Client: What stands out at this site on the target, an NAD-dependent epimerase/dehydratase family protein from Xanthomonadaceae?

Consultant: A phenylalanine on a target strand, met by both a strand and a helix of the starting 70-residue minibinder. Nothing here is measured: structures and outcomes alike are computed.

Client: The target is: MLAEALQRCTGRFVYFSTCSVTDEDRATTPYAVHKRRMEALIQARGNHLILRLPQVVGNTDNPHTLVNHLVAHIRAAQPLSIWSHAVRCLIDVDHIAAITLRLLDNGLELDRTLDLAPPEAVTLQQLLVLVEETLGQRATYTLVDRGGGATPDPTTFSNYASRVGIDISPGYTRRLLHKYYGADHD

The starting binder is: MFFDIFDVKIEVKLDPGKGVLELKFFGIDLKDKKPIDEETIKIKTEKDVEKAQKRIKESVNKLNEEFDPI

Folding the sequences together gives this model.
């Protein structure tokens, strides 16, 4: 499938990968292993762009996003196991779309493999506090003494944020959660 | 462990001599090993930009990173 698609592609090939490929705690997961293998095939082709995404947040029912997973457990009062040293970057899907189109429209970053992540990172405990605040409901959880992998490189996101009108000031994660999971009283 | 993974691929093509950006979208449902239907968007107007942004978001929102609560 991928090799056939690469042969038929006459333009630049763009691929969404994951920041997990460089996180030692997650790099050996089946998802990360798959993405790394696809990266290698695409990199060998040339004429490409690979964007490694951190934790994506958007208007989606996908149960496999980090935030939807947390929200589902909190609403169901199901216990969570939280890695006490894990740090995550959350990115707005709107910002992925805006930056990607900016890169493509201007022919930028040819043959690059780039992290696309905002500069703000949060521990999973900090993230739970923000989700509890947004939902108005407390989580049930236990801590596991794990985590501590590398965080994504924010350089690309930070360089292009102002060009597309993205506010990267402190509080990005709180604003993101309120945008997609906050109460709509209007 | 078996994973339902959508791989998102965006092919970018410029029309020769016109400077029009052409985006070709497709993905792979790894569970069924079948391609998801392709869509092609030519970017000429602001409405086309909005359509392309919407399509990128739809593709990215289907990406499936497994979270195992431990």
């Amino acid at each position: 499938m991928l090799a056939e698609a690469l042969q038929r592609c006459t333009g630049r090939f763009v691929y969404f990968s994951t920041c997990s490929v460089t996180d030692e705690d997650r790099a050996t997961t089946p998802y990360a292993v798959h993405k790394r293998r696809m990266e290698a095939l695409i990199q060998a082709r040339g004429n490409h762009l690979i964007l490694r995404l951190p934790q994506v947040v958007g208007n989606t029912d996908n149960p496999h996003t980090l935030v939807n997973h947390l929200v589902a457990h909190i609403r169901a009062a199901q216990p969570l196991s939280i890695w006490s040293h894990a740090v995550r970057c959350l990115i707005d899907v709107d910002h992925i779309a805006a930056i990607t189109l900016r890169l493509l429209d201007n022919g930028l970053e040819l043959d690059r493999t780039l992290d696309l992540a905002p500069p703000e990172a949060v521990t999973l405990q900090q993230l739970l506090v923000l989700v509890e605040e947004t939902l108005g409901q407390r989580a049930t959880y236990t801590l596991v003494d794990r985590g501590g992998g590398a965080t994504p490189d924010p350089t690309t996101f930070s360089n292009y944020a102002s060009r597309v009108g993205i506010d990267i000031s402190p509080g990005y994660t709180r604003r993101l959660l309120h945008k997609y999971y906050g109460a709509d009283h209007d | 462990m078996f994973f339902d993974i959508f791989d998102v691929k965006i092919e970018v093509k410029l029309d020769p001599g016109k400077g029009v950006l052409e985006l070709k979208f497709f993905g792979i449902d790894l569970k069924d090993k079948k391609p998801i239907d392709e869509e092609t968007i030519k970017i000429k107007t602001e409405k086309d930009v909005e359509k392309a942004q919407k399509r990128i978001k739809e593709s990215v929102n289907k990406l499936n990173e497994e979270f195992d609560p431990i």

Binder P69 rests on target H69, and binder I70 on target W83. Does P69N with I70Y do anything to binding?

Consultant: Not really, it's predicted to be neutral. Y70 takes over target H69 and forms backbone hydrogen bonds with I82 and W83, while N69 only grazes W83. The tail seems to trade contacts, and the start remains the working design.

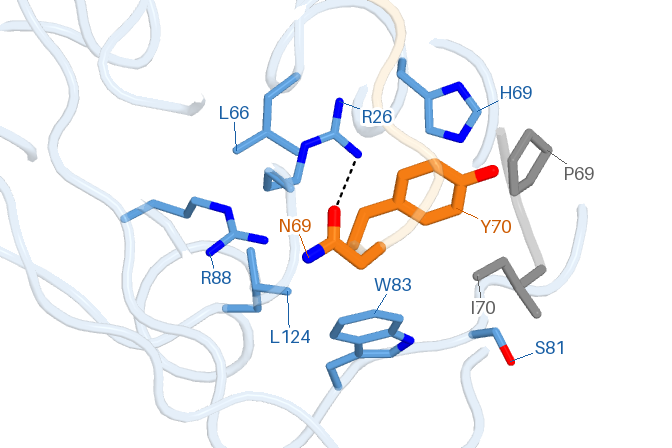
I70Y and P69N near target H69 and W83, with old side chains gray, new ones orange and target residues blue. Here and below, any dashes link polar atoms that lie close in one sampled model; the text goes by what most predictions agree on, which may be fewer bonds.

Client: Binder E11 touches target C9 and T10, L30 meets H34, and I56 sits against F16, A97 and L101. Does E11V, L30N and I56F bind more tightly or more loosely?

Consultant: More loosely, by prediction, and the pose shifts. V11 adds target F13, N30 leaves H34, and F56 gains T100 but loses F16. The ring may fit poorly, though any of these mutations could contribute.

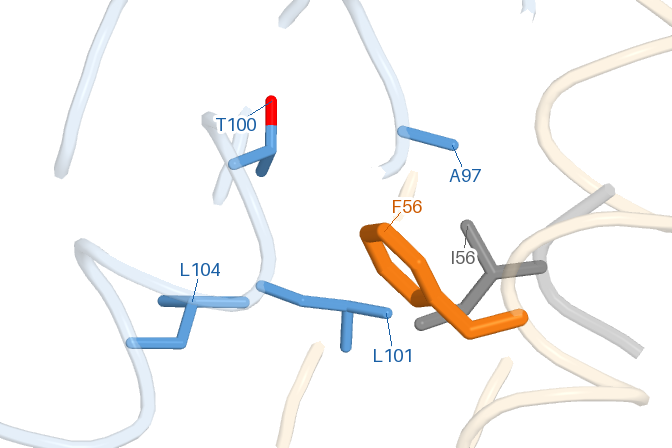
I56F beside target A97, T100 and L101.

Client: Binder V12 pairs with target R12 and touches L104, while F67 spans R26, Q55 and H64 through L66. Do V12D and F67H improve complementarity?

Consultant: No, predicted binding is essentially unchanged. D12 has no lasting contact, and H67 gives up target R26 and Q55 but adds H69. Apparently this end of the strand pairing is dispensable.

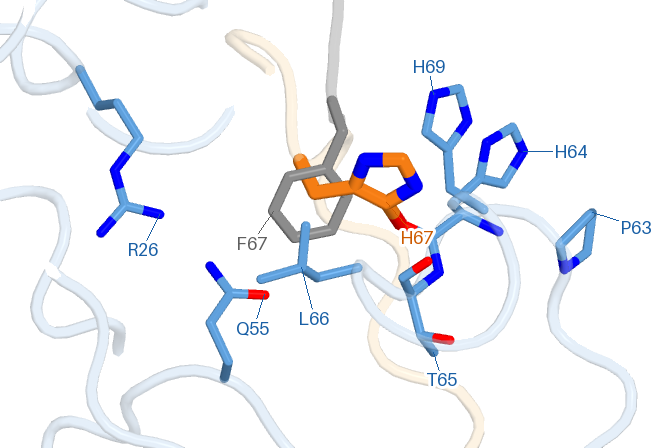
F67H near target H64, L66 and H69.

Client: Binder F3 lies on target P30, and N64 on H64. Would F3L with N64L hurt the grip?

Consultant: No, it's expected to hold steady. L3 loses contact, while L64 keeps target H64 and adds packing and a backbone hydrogen bond to Y31. Gains and losses may cancel.

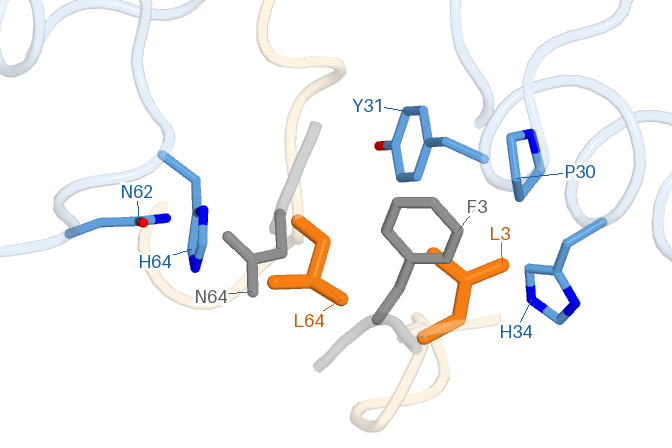
N64L and F3L near target P30, Y31 and H64.

Client: Binder D7 bonds to target Y15, H34 and K35, F26 covers A5 and F13, N61 meets T60 and N62, and E66 meets R26. Do D7N, F26H, N61L and E66R change anything?

Consultant: Not really, the prediction is level. Uncharged N7 keeps only target Y15, and H26 merely brushes R8. L61 adds G58 and V93, and R66 adds H64, perhaps offsetting the lost K35 salt bridge.

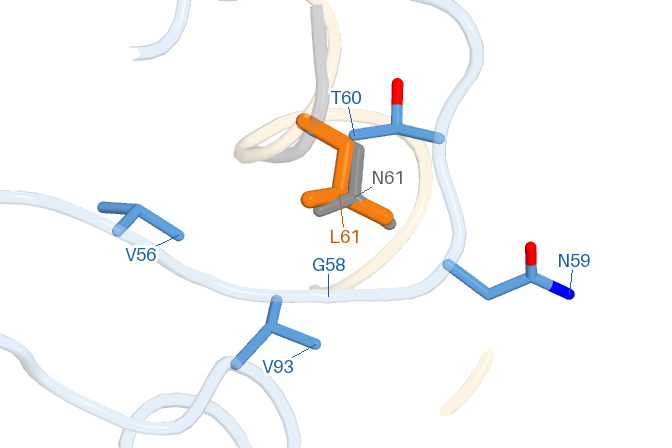
N61L beside target G58, T60 and V93.

Client: Binder K9 lies across target L2, F13 and Y15, and I56 against F16, A97 and L101. Is K9S with I56L tighter or looser?

Consultant: Tighter, as modelled, so it becomes the working design. S9 touches only target F13, while L56 keeps isoleucine's partners and adds T100. Leucine branches farther from the backbone and may fill this hydrophobic pocket better, though the serine could share the credit.

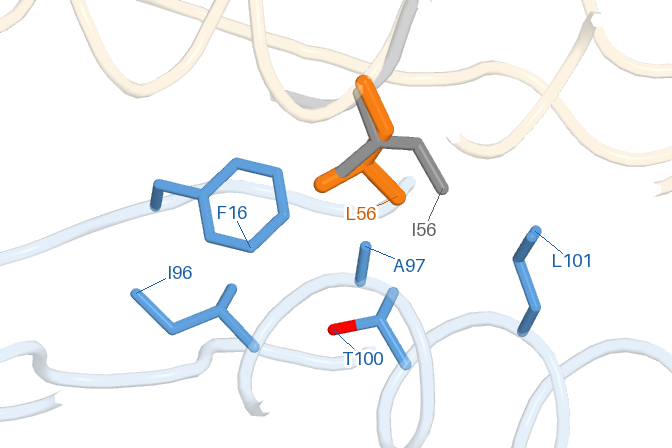
I56L among target F16, A97, T100 and L101.

Client: Binder L30 touches target H34, V60 touches F16, V56, V93 and I96, N64 meets Y31 and H64, and E66 now meets P30. Do L30V, V60I, N64P and E66D improve the fit?

Consultant: No, computed binding stays about the same. V30 nearly leaves target H34, I60 swaps I96 for L53, P64 keeps its partners, and D66 reaches S20, R26 and Y31. These look like even exchanges.

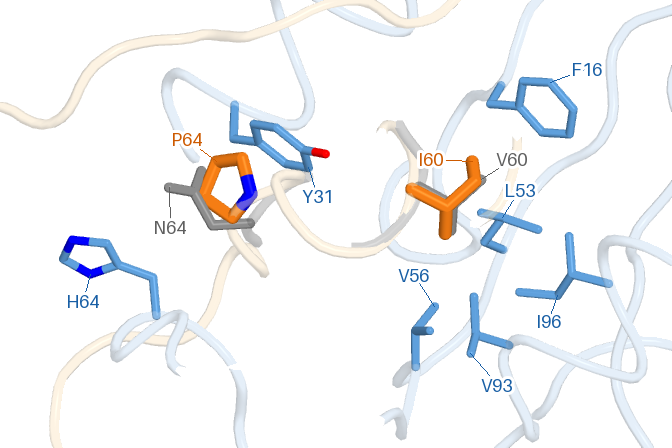
V60I and N64P near target F16, Y31, L53 and H64.

Client: Binder F2 has no stable partner, I10 sits on target F16 and L104, I28 on M1 and L2, and E66 on P30. Would F2I, I10A, I28L and E66K hurt the grip?

Consultant: Yes, they're predicted to weaken it. A10 keeps its backbone bond to target V14 but loses the packing, I2 and L28 hold nothing, and K66 bonds to R26. Lost hydrophobic contact at binder positions 10 and 28 is a plausible cause.

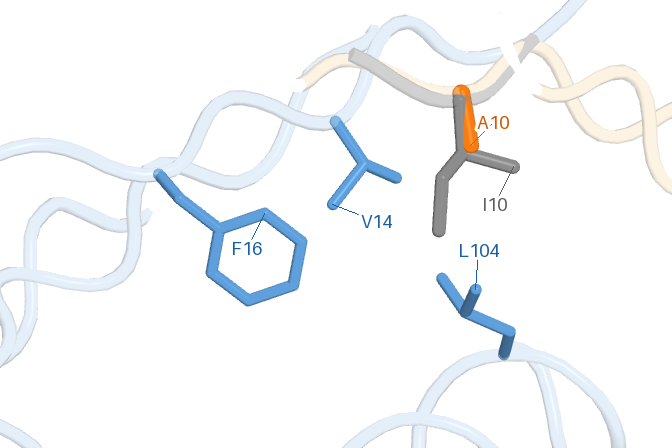
I10A near target V14, F16 and L104.

Client: Binder F3 now just skims target H64, and E11 touches C9 and hydrogen-bonds to the T10 and G11 backbone. Does F3L with E11F do anything?

Consultant: Yes, it weakens predicted binding. L3 is free, and F11 lies on target A5, C9 and F13 without those hydrogen bonds. F3L appeared in a neutral design earlier, so suspicion falls on the bulky, nonpolar ring.

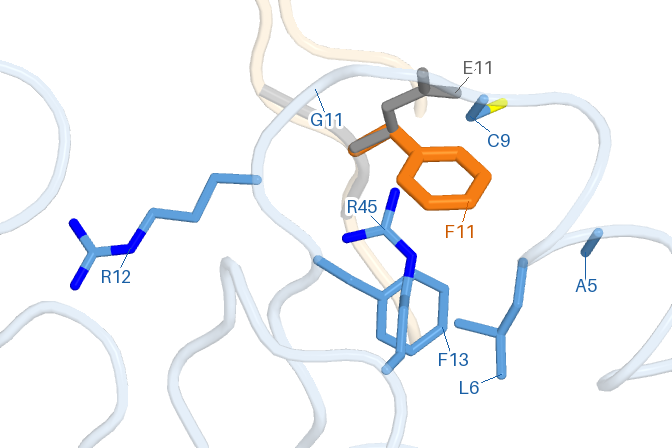
E11F beside target A5, C9 and F13.

Client: Binder Q53 rests on target A97 and L101, L56 occupies the F16 pocket, and D68 touches W83. Is Q53L, L56A and D68S tighter or looser?

Consultant: Far looser, in the prediction. L53 keeps its partners and S68 grazes target R26 and W83, but A56 hardly reaches even A97. A lone methyl probably leaves the pocket empty.

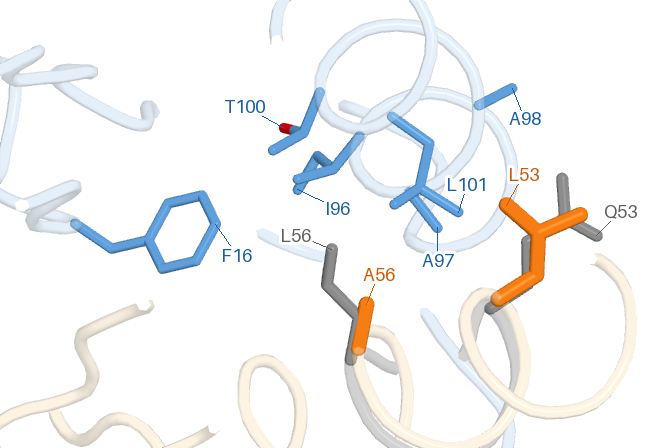
L56A and Q53L near target F16, A97 and L101.

Client: Beside L56 in that pocket, binder K57 lies on target V93 and A97 and forms a salt bridge with D94. Do L56F and K57L improve complementarity?

Consultant: No, modelled binding worsens sharply. F56 keeps leucine's partners, but L57 retains only target V93, and binder I10 loses L104. The missing charge pair, crowding by the ring, or both could be responsible.

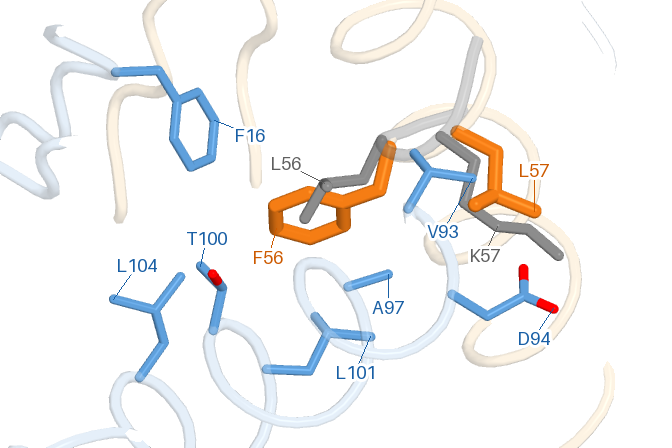
L56F and K57L near target F16, V93, D94 and A97.

Client: Binder K62 brushes target N62, and N64 meets Y31 and H64. Would K62Y with N64Y hurt the grip?

Consultant: Yes, a weaker grip is expected. Y62 hydrogen-bonds to target D61 and rests on N62, and Y64 keeps its partners. Binder E65 slips off Y31, but the contacts don't clearly explain the decline.

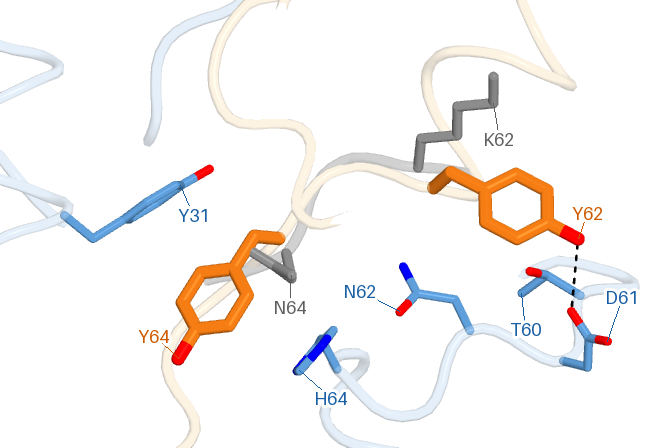
N64Y and K62Y near target Y31, D61, N62 and H64.

Client: Binder I5 touches target Y31, N61 meets T60 and N62, and P69 now meets W83. Do I5F, N61Y and P69I affect binding?

Consultant: Not really, they're computed as neutral. F5 stays on target Y31, Y61 adds G58, N59 and V93, and I69 adds L124. Binder V60 loses F16, which may cancel those gains.

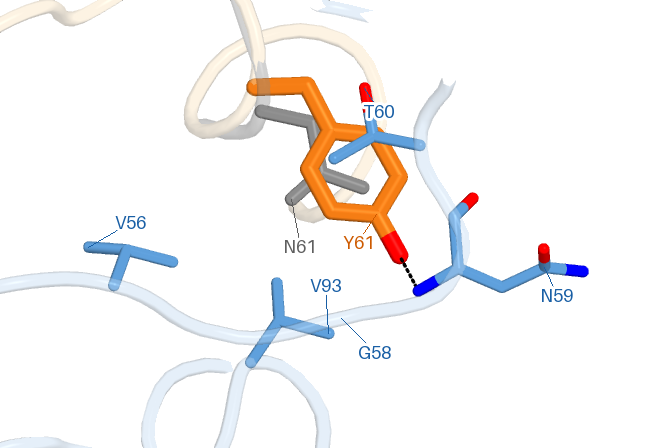
N61Y beside target G58, N59, T60 and V93.

Client: Binder S9 touches target F13, while E65 hydrogen-bonds to T18 and S20, pairs with R26 and lies on Y31. Is S9P with E65I tighter or looser?

Consultant: Looser, by prediction. P9 adds target L2, but neighboring binder V8 loses its backbone bond to F16. I65 touches Y31 and V56 and cannot replace the carboxylate's polar bonds. Either a distorted strand or that lost network could explain it.

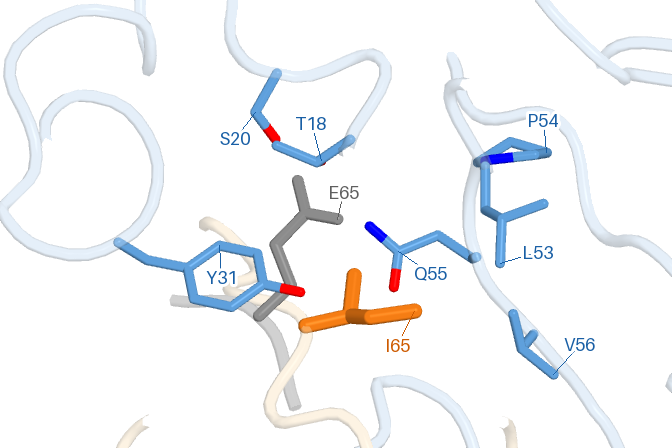
E65I near target T18, S20, Y31 and V56.

Client: Binder F3 skims target H64, F6 bonds through its backbone to K35, E11 meets C9, T10 and G11, and E66 meets P30. Do F3Y, F6Y, E11Q and E66K improve the fit?

Consultant: Yes, predicted binding improves, making this the working design. Y3 is free, Y6 keeps its bond, Q11 lies on target C9 and F13, and K66 moves to H64. The contacts offer no clear reason, especially as Q11 drops glutamate's hydrogen bonds.

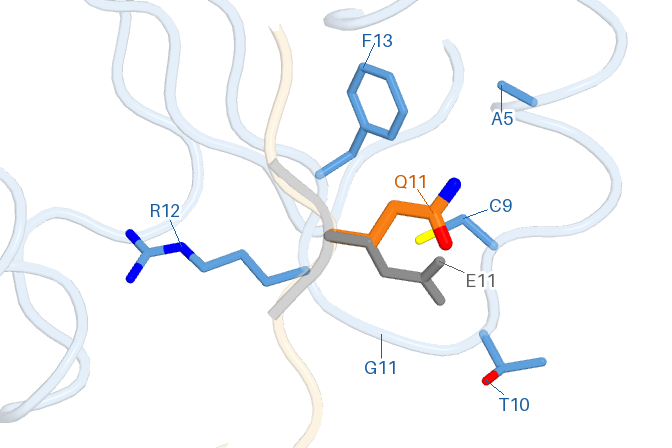
E11Q beside target C9, T10, G11 and F13.

Client: Binder K66 rests on target H64, and P69 on W83. Would K66D with P69N hurt the grip?

Consultant: Yes, it's modelled as weaker. D66 moves to target R26, T29 and Y31, while N69 loses contact and binder I70 leaves H69. Both new residues appeared in neutral designs, so the cost may depend on their surroundings.

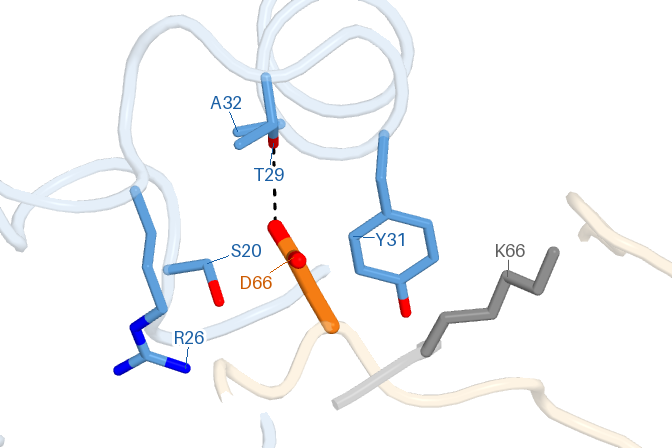
K66D near target R26, T29 and Y31.

Client: Binder V8 pairs with and lies on target F16, and L56 touches F16, A97 and T100. Does V8M with L56W do anything?

Consultant: Yes, it greatly weakens predicted binding. M8 keeps its contacts, but W56 loses target T100, and binder I10, A52 and K57 each lose a partner on that target helix. Tryptophan probably wedges the surfaces apart.

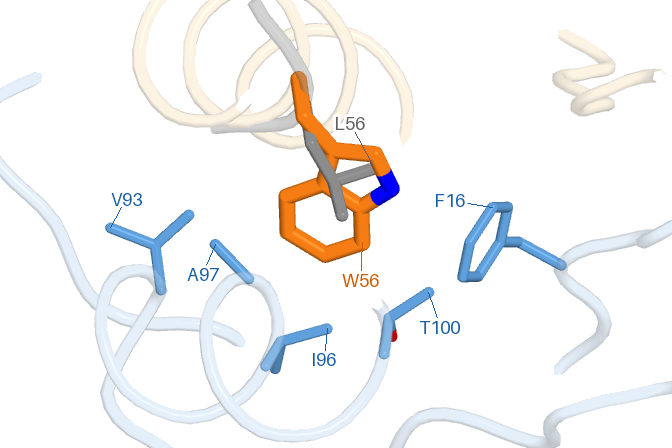
L56W near target F16, A97 and T100.

Client: Binder Y3 is free, F67 touches target L66, and I70 touches target L66, H69, L70, S81, I82 and L124. Is Y3A, F67L and I70L tighter or looser?

Consultant: Tighter, as computed, so these carry forward. A3 stays free and L67 moves to target R26 and Q55. Binder L70 keeps target H69, L70 and I82 and adds a backbone bond to W83. The tail may seat better, though no mutation is isolated.

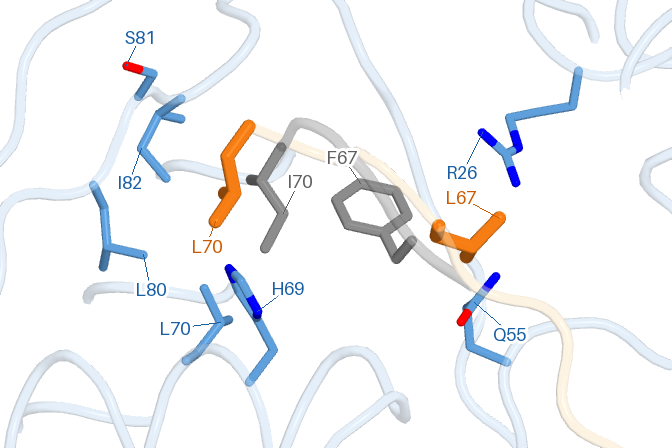
I70L and F67L near target R26, Q55, H69 and I82.

Client: Which design is best overall?

Consultant: That one, predicted to bind far better than the start, with a confidently modelled interface. It carries F3A, F6Y, K9S, E11Q, I56L, E66K, F67L and I70L.

Its sequence is: MFADIYDVSIQVKLDPGKGVLELKFFGIDLKDKKPIDEETIKIKTEKDVEKAQKRLKESVNKLNEKLDPL

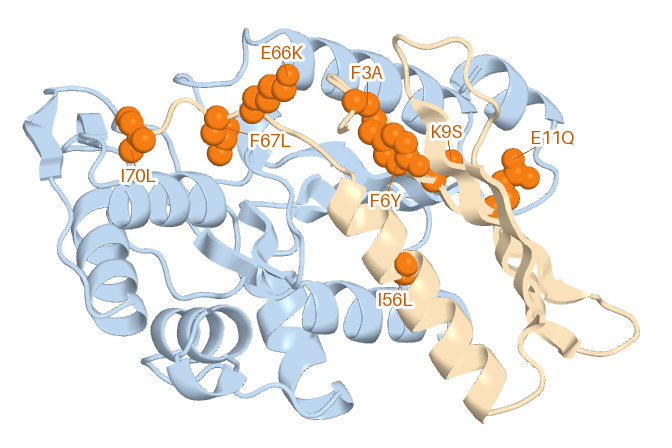
The final complex, target pale blue and binder pale orange, with changed side chains as orange spheres.

Client: So what does this target want?

Consultant: The predictions favor a binder strand paired with target V14 and F16, with hydrophobic side chains at binder positions 8 and 10. On the binder helix, they favor leucine at 56 against target F16, A97, T100 and L101, with aliphatic residue 60 nearby. They also favor keeping binder K57 opposite target D94, and binder E65 among target T18, S20 and R26. The best design adds glutamine at 11 and leucines at 67 and 70, while positions 3, 12 and 61 look tolerant.

Since mutations came in groups, the cautions are inferences: avoid alanine or aromatic rings at binder 56, alanine at 10, proline at 9, phenylalanine at 11, and nonpolar replacements for K57 or E65.